# Substitutions in a nanobody against an ABM domain-containing protein

The target is an ABM domain-containing protein. Its site combines aromatic and aliphatic side chains from strands and helices with several charged residues and adjoining loops.

Target sequence: MTATNASSGPGFAVLYRWRLHSGSESAFIEAWSKVSGLLRSERGSLGSRLHRGADGLWYSYAQWPSAEARDVAFALGSVDPVASAQMAKAVSERFPEIVLDPVADFMLPMGADGS

Starting nanobody: QVQLVESGGGLVQAGGSLRLSCAASGLTDDDYVVAWFRRAPGKEREFVAAIILESERTYYADSVKGRFTISRDHAKNTVSLQMNSLRPEDTAVYYCAARRLSEYLGMTDPEGYEYWGQGTRVTVSA

Co-folded model of the target and the binder:
């Protein structure tokens, strides 16, 4: 096996955007966190981060080894149907995903380097 | 603005075939999953099959694998479900549904689907 770039770098990245119902933010954060943790531990996600945008939208940046890996994880059904339903209930508006092709990566990896 | 209209349902004998169509208007890009769900009398909706429009990857419930085929016709903006070797257990109202891609809700969960057709009835007689 040849490891030429084993760190989390080029692969598949995607940006999701939502508007939430007023007052649903804590429930959304809780449910998003539960689903995202399980996607990482059980479905091959390389991690994600949830953001509240200054424009009032909520953004989730997510990384996967490939688009196929993300699609397979999606096709297996919800990793936590109760949490997923809680997320969906909090959302008032959904937007198209923005697919990102990573071309360079200078982010600090979590726990990967004793720097 | 997304509108889904199913057609092709009807009465068919066990072992027969039907082809359902879902006319999808208002899908402005390929960032959608289109799926078929079905509801038998007194039952909850269950997932049948789905196609991711961008990649055309397809997924099937175990109960229909090898018998049903979902496909897309770009020219007509339709998604079709070819149903072969039909059984009485396939009797249901079949619904076309569409959603944006998102890893946070599984493809088989009806809660993730934003748009639904009115359904087309399929009856499979013994």
């Amino acid at each position: 096996m040849t490891a030429t770039n084993a760190s989390s770098g080029p692969g598949f990245a995607v940006l999701y955007r939502w508007r939430l119902h007023s007052g649903s933010e804590s429930a959304f954060i809780e449910a998003w966190s539960k689903v995202s943790g399980l996607l990482r531990s059980e479905r091959g996600s390389l991690g994600s981060r949830l953001h509240r945008g200054a424009d009032g939208l909520w953004y989730s940046y997510a990384q996967w080894p490939s688009a196929e890996a993300r699609d397979v994880a999606f096709a297996l059904g919800s990793v936590d149907p109760v949490a997923s339903a809680q997320m969906a209930k909090a959302v008032s508006e959904r937007f198209p995903e923005i697919v990102l092709d990573p071309v360079a990566d200078f982010m600090l990896p979590m726990g990967a380097d004793g720097s | 603005q997304v509108q889904l209209v199913e057609s092709g349902g009807g009465l068919v004998q066990a072992g027969g075939s039907l082809r359902l169509s879902c006319a999808a208007s208002g899908l402005t890009d390929d960032d959608y999953v289109v799926a078929w769900f079905r509801r038998a009398p007194g039952k909850e909706r269950e997932f049948v099959a789905a196609i991711i429009l961008e990649s055309e990857r397809t997924y099937y419930a175990d109960s229909v694998k090898g018998r049903f085929t979902i496909s897309r016709d770009h020219a007509k903006n339709t998604v079709s479900l070819q149903m072969n070797s039909l059984r009485p257990e396939d009797t249901a109202v079949y619904y076309c549904a569409a959603r944006r891609l998102s890893e946070y809700l599984g493809m088989t969960d009806p809660e993730g689907y934003e748009y639904w057709g009115q359904g087309t009835r399929v009856t499979v007689s013994a």

All structures and outcomes here come from computed models of the complex, not from measurements. Numbering is sequential along each chain and follows no antibody scheme. Target residues are always marked as such; all others belong to the nanobody. The baseline is the best design so far, initially the starting nanobody.

## Trial 1: D31F/Y104L

Problem: What happens with phenylalanine at 31 in CDR1 and leucine at 104 in CDR3?

Solution: The variant scores far below the baseline and is dropped. In the baseline, D31 rests against target P96 and hydrogen-bonds to the backbone of target E97, while Y104 sits in a pocket lined by target Y16, W18, W32, V35, L39 and M87. Leucine may fill that pocket poorly, but the variant cannot be placed reliably, and neither substitution is isolated.

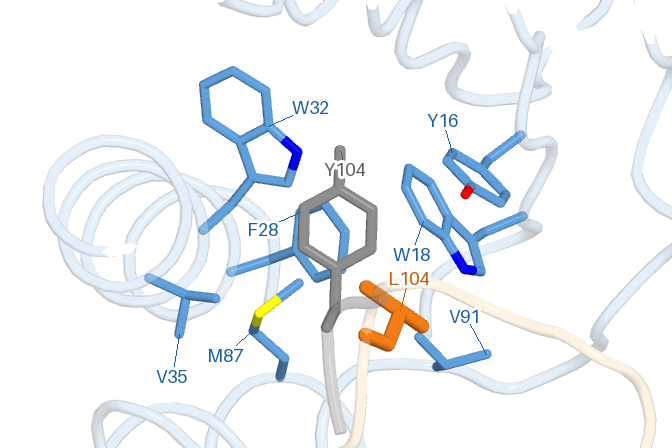
Y104L near target Y16, W18, W32 and M87, with the old side chain gray, the new one orange and target residues blue. Each close-up shows one of several predicted models, with close polar atoms joined by dashes; the text goes by what most predictions agree on, which may be fewer bonds.

## Trial 2: D31K/E114Q

Problem: How does the design fare when acids in CDR1 and CDR3 become lysine and glutamine?

Solution: The pair is predicted to destabilize the complex greatly and is discarded. Lysine might seem a better neighbor than D31 for acidic target E97, but it could forfeit the hydrogen bond to that residue's backbone. Glutamine cannot keep E114's salt bridge to target R94. Without a dependable model of the variant, both explanations remain tentative.

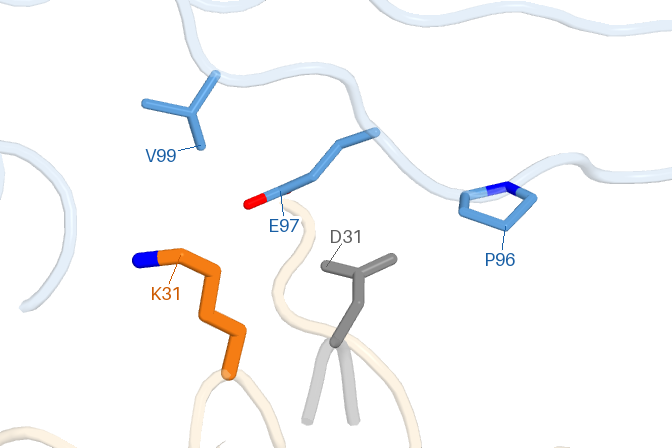
D31K beside target P96, E97 and V99.

## Trial 3: R57H/L101K/S102D

Problem: What follows from a histidine in CDR2 and adjacent opposite charges in CDR3?

Solution: This combination scores far above the baseline and replaces it. L101 lay against target F74 and E97; K101 forms a salt bridge with the latter, despite the nearby positive charge of target R70. S102 made little contact, whereas D102 hydrogen-bonds to target W18 and pairs with target R94. H57 gives up arginine's salt bridge to target D71 and its contact with target E68. Better charge matching in CDR3 may explain the gain, though no single substitution can take the credit.

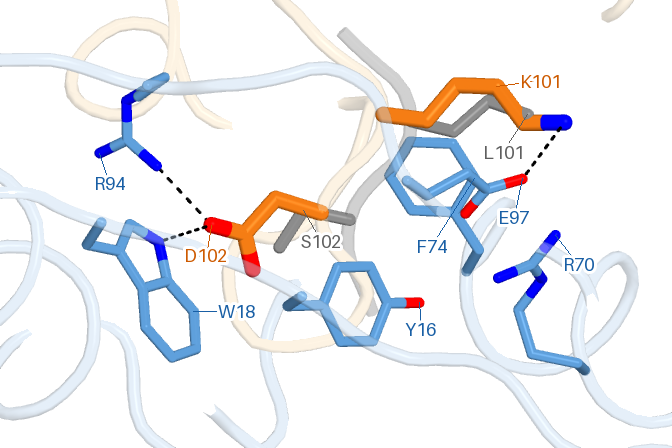
L101K/S102D among target W18, R70, F74, R94 and E97.

## Trial 4: D29W/I52E/G106E

Problem: What is the effect of tryptophan in CDR1 with glutamates in CDR2 and CDR3?

Solution: A large destabilization is predicted, so the baseline stays. The original residues make only light contact: D29 with target P96, I52 with target F74, and G106 with target F74 and L76 to S78. A side chain at 106 could crowd that stretch, but the variant's binding geometry is too uncertain to assign a cause.

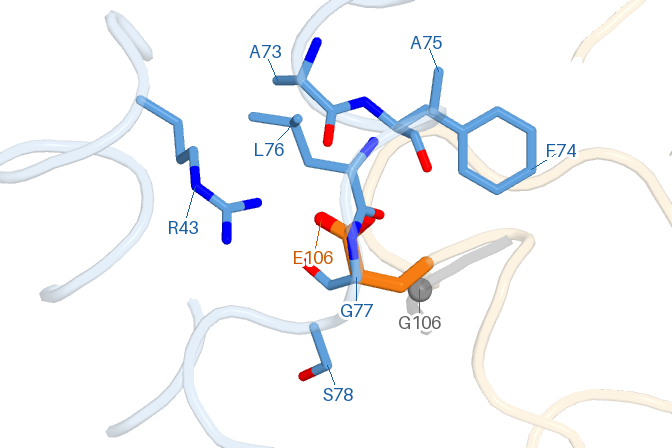
G106E, with the variant laid onto the earlier design's pose, near target F74, L76, G77 and S78.

## Trial 5: K101R/Y104M/T108H

Problem: How do arginine, methionine and histidine compare with the current CDR3 residues?

Solution: Together they score far below the baseline and are not kept. M104 touches target W18, M87 and A88 but loses tyrosine's packing with target Y16, W32, V35 and L39 and its hydrogen bonds to target S48 and S60. Neighboring E103 also loses its hydrogen bonds to target Y16. R101 adds a salt bridge to target D71, and H108 bonds to the backbone of target A75. The emptier pocket plausibly outweighs these additions.

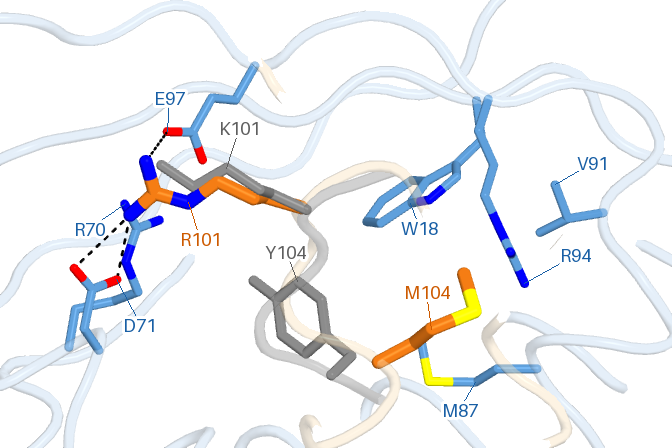
Y104M and K101R with target W18, R70, D71, M87 and E97.

## Trial 6: R100L

Problem: What does exchanging arginine for leucine at CDR3 position 100 do?

Solution: R100L is predicted to stabilize the complex and joins the baseline. Both side chains lie against target R94, F95 and P96. Leucine probably suits this patch because it supplies nonpolar contact without placing a positive charge beside the target's arginine. Elsewhere, K101 switches its salt bridge from target E97 to target D71, and D31 loses both its hydrogen bond and its like-charge approach to target E97.

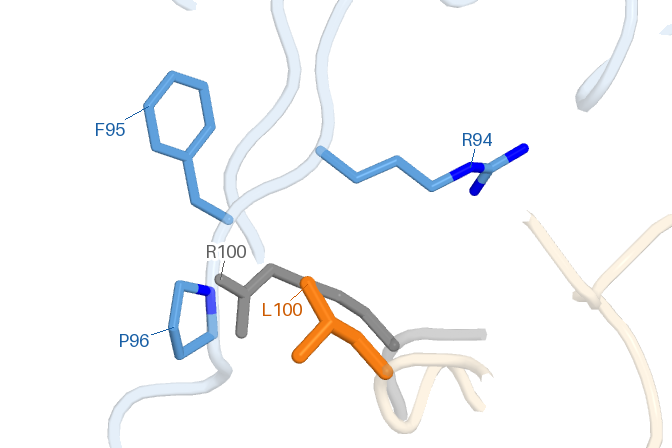
R100L against target R94, F95 and P96.

## Trial 7: E54R/H57R

Problem: How does the complex respond to two arginines in CDR2?

Solution: The variant scores far below the baseline and is set aside. Position 54 has no stable target contact before or after, and R57 only grazes target E68. In CDR3, hydrogen bonds from D102 to target W18 and from Y104 to target S48 disappear, while E103 gains a salt bridge to target R70. Contacts at the substituted positions do not explain so large a drop.

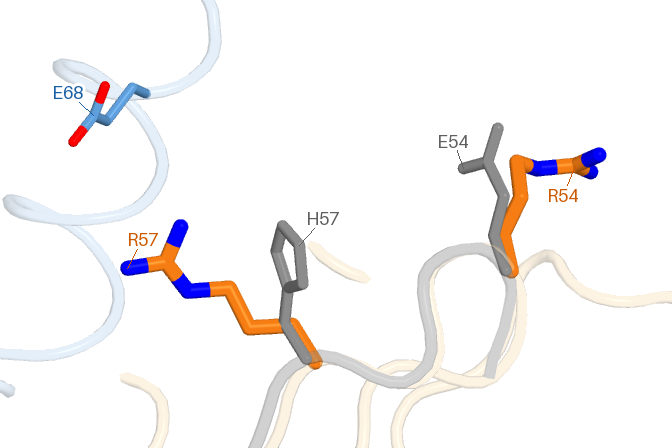
E54R/H57R with target E68.

## Trial 8: H57R

Problem: What happens when only CDR2 position 57 returns to arginine?

Solution: The reversal scores below the baseline, so H57 stays. Neither residue holds a consistent contact with the target, although D109 loses a hydrogen bond to the backbone of target S78. The preference for histidine has no clear structural cause. The steeper drop in trial 7 suggests that E54R carries an additional cost.

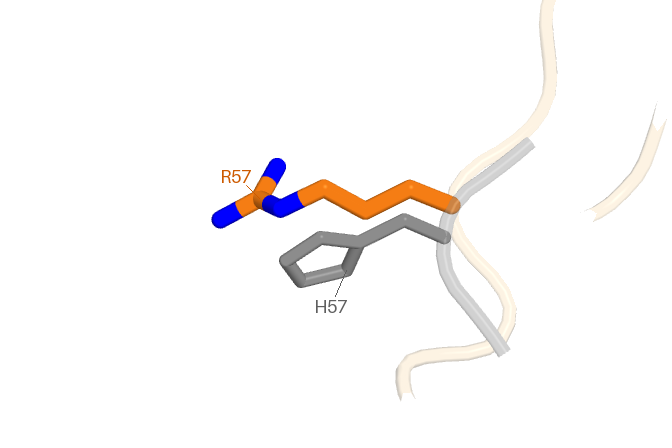
H57R, with no target residue near enough to be drawn.

## Trial 9: K101P

Problem: What does proline do at CDR3 position 101?

Solution: It is predicted to destabilize the complex greatly, and lysine is retained. K101 pairs with target D71 and lies along target F74 and E97, whereas proline merely brushes this surface. Its neighbors also lose contacts: L100 with target F95, and D102 with target W18. Proline lacks lysine's reach and charge, and its constrained backbone may reshape the loop.

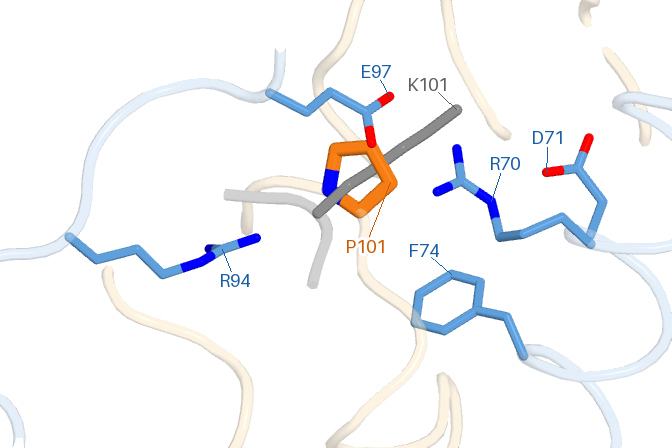
K101P near target R70, D71, F74 and E97.

## Trial 10: Y104L

Problem: How does leucine at CDR3 position 104 fare on its own?

Solution: It scores far below the baseline and is rejected. Leucine still reaches target W18, W32, V35 and M87, but loses packing with target Y16, L39 and S60, along with tyrosine's side-chain hydrogen bonds. The salt bridge from D102 to target R94 also goes. This aromatic-rich pocket seems to suit a flat ring better than a branched aliphatic group.

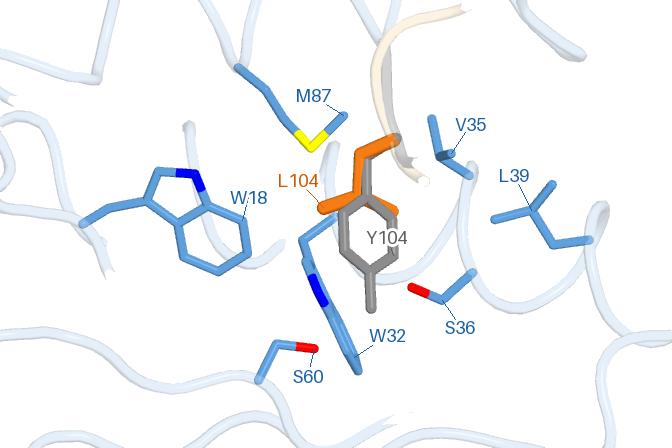
Y104L among target W18, W32, V35, L39, S60 and M87.

## Trial 11: L105Y

Problem: What comes of placing tyrosine at CDR3 position 105?

Solution: Destabilization is predicted, and the baseline is unchanged. Tyrosine keeps leucine's contacts with target S84 and A88 and extends to target M87 and R94. However, Y104 loses contact with target L39 and its bond to target S48, and D102 loses its bond to target W18. The larger side chain may gain its contacts by unsettling its neighbors.

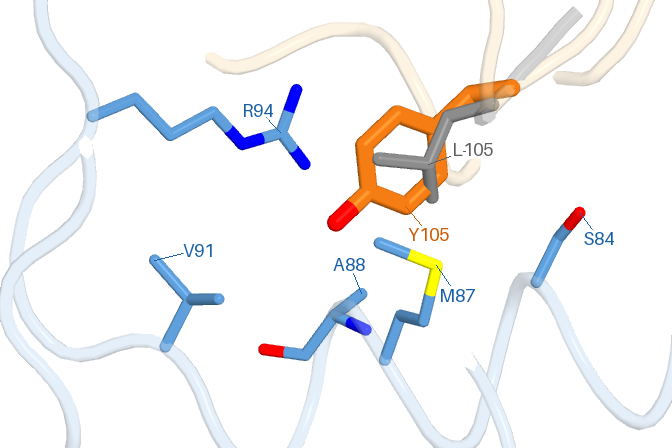
L105Y beside target S84, M87, A88 and R94.

## Trial 12: K101R

Problem: How does arginine alone compare with lysine at CDR3 position 101?

Solution: Arginine scores below the baseline, so lysine remains. R101 keeps the salt bridge to target D71 and adds one to target E97, but it also presses against positively charged target R70. Meanwhile, D102 loses its links to target W18 and R94. The broader guanidinium group may fit this patch of mixed charges less comfortably.

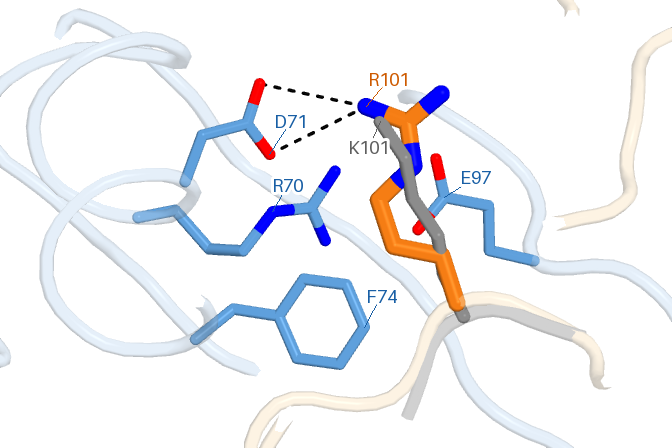
K101R amid target R70, D71, F74 and E97.

## Trial 13: E54R/T108I/E114D

Problem: What results from arginine in CDR2 with isoleucine and aspartate in CDR3?

Solution: The trio scores far below the baseline and is dropped. D114 forms a salt bridge with target R94, which E114 only skimmed, but D102 loses its own bridge to that residue. I108 gives up threonine's faint contact with target A75 to G77, and R54 finds no lasting partner. E54R is a suspect, having also appeared in trial 7, but the contacts do not single out a cause.

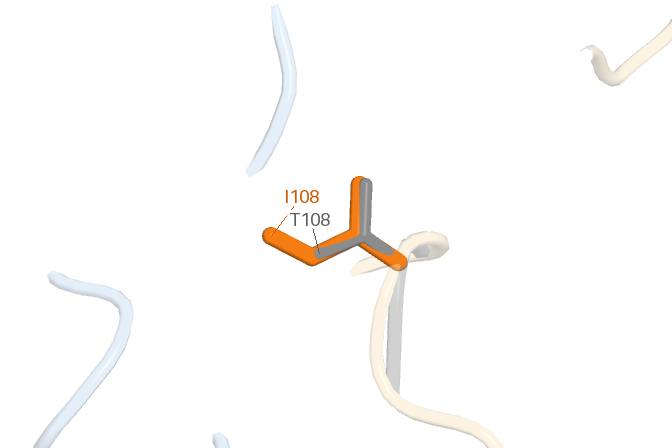
T108I, with the old binder laid onto the new pose and no target residue close enough to be drawn.

## Trial 14: D102S/L105I

Problem: What happens in CDR3 when 102 returns to serine and 105 becomes isoleucine?

Solution: The pair scores above the baseline and is carried forward. S102 gives up aspartate's bonds to target W18 and R94, while I105 keeps leucine's contacts with target S84 and A88. K101 moves its salt bridge back to target E97, and Y104 trades a hydrogen bond to target S48 for one to target W32. The loop may settle more favorably overall. D102's bonds appear dispensable here, though the effects of the two substitutions cannot be separated.

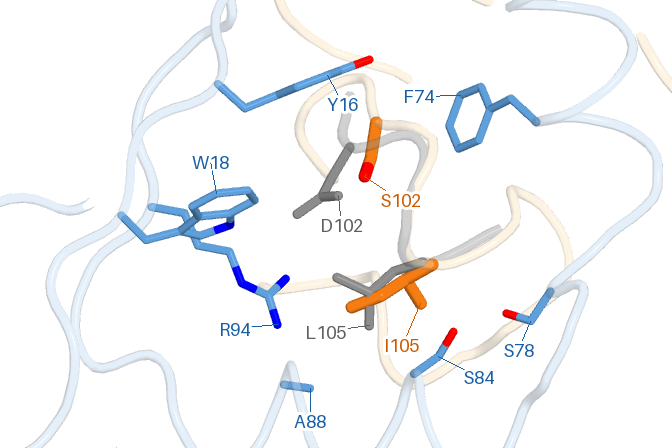
D102S/L105I with target Y16, W18, S84, A88 and R94.

## Trial 15: Y104H

Problem: What is the effect of histidine at CDR3 position 104?

Solution: It scores about level with the baseline, which keeps tyrosine. Histidine preserves packing with target Y16, W18, V35 and M87 and the backbone hydrogen bond to target S84, but lacks tyrosine's bonds to target W32 and S60. Set beside the leucine result, this suggests that an aromatic ring matters more than the hydroxyl group.

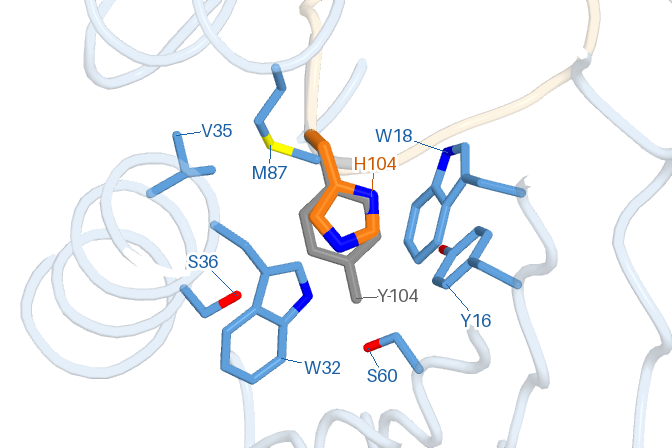
Y104H among target Y16, W18, W32, V35, S60 and M87.

## The final design and what the target wants

The best design comes from trial 14. It carries R57H/R100L/L101K/I105 in place of the starting residues, the last through L105I, and scores far above the start, with a confidently modelled interface.

Final nanobody: QVQLVESGGGLVQAGGSLRLSCAASGLTDDDYVVAWFRRAPGKEREFVAAIILESEHTYYADSVKGRFTISRDHAKNTVSLQMNSLRPEDTAVYYCAARLKSEYIGMTDPEGYEYWGQGTRVTVSA

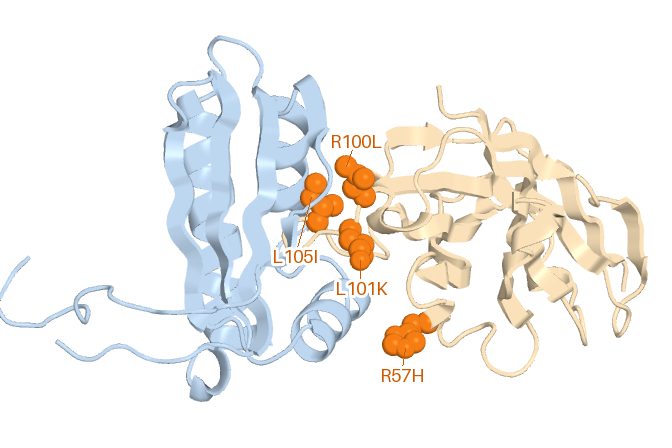
The whole final complex, with the target pale blue, the binder pale orange and side chains that differ from the start as orange spheres.

CDR3 carries most of the modelled interface. The predictions favor an aromatic ring at 104, tyrosine or histidine, in the pocket around target Y16, W18, V35 and M87. They favor leucine over arginine at 100, against target R94 to P96, and lysine at 101, within reach of target D71 and E97. At 105 they prefer an aliphatic side chain, with I105 and S102 supported as a pair. Histidine is preferred to arginine at 57 for reasons the contacts leave open.

Two other CDR3 residues are never varied, so their requirements are untested: E103 hydrogen-bonds to target Y16 and W64, and M107 lies against target F74 and A75.

The predictions argue against leucine at 104, proline or arginine at 101, and tyrosine at 105. Y104M, E54R, G106E and replacements of D31 also appear in poorly scoring variants, but only alongside other substitutions. An added salt bridge or wider contact does not guarantee a predicted gain, so each substitution is best judged together with its effect on the rest of the loop.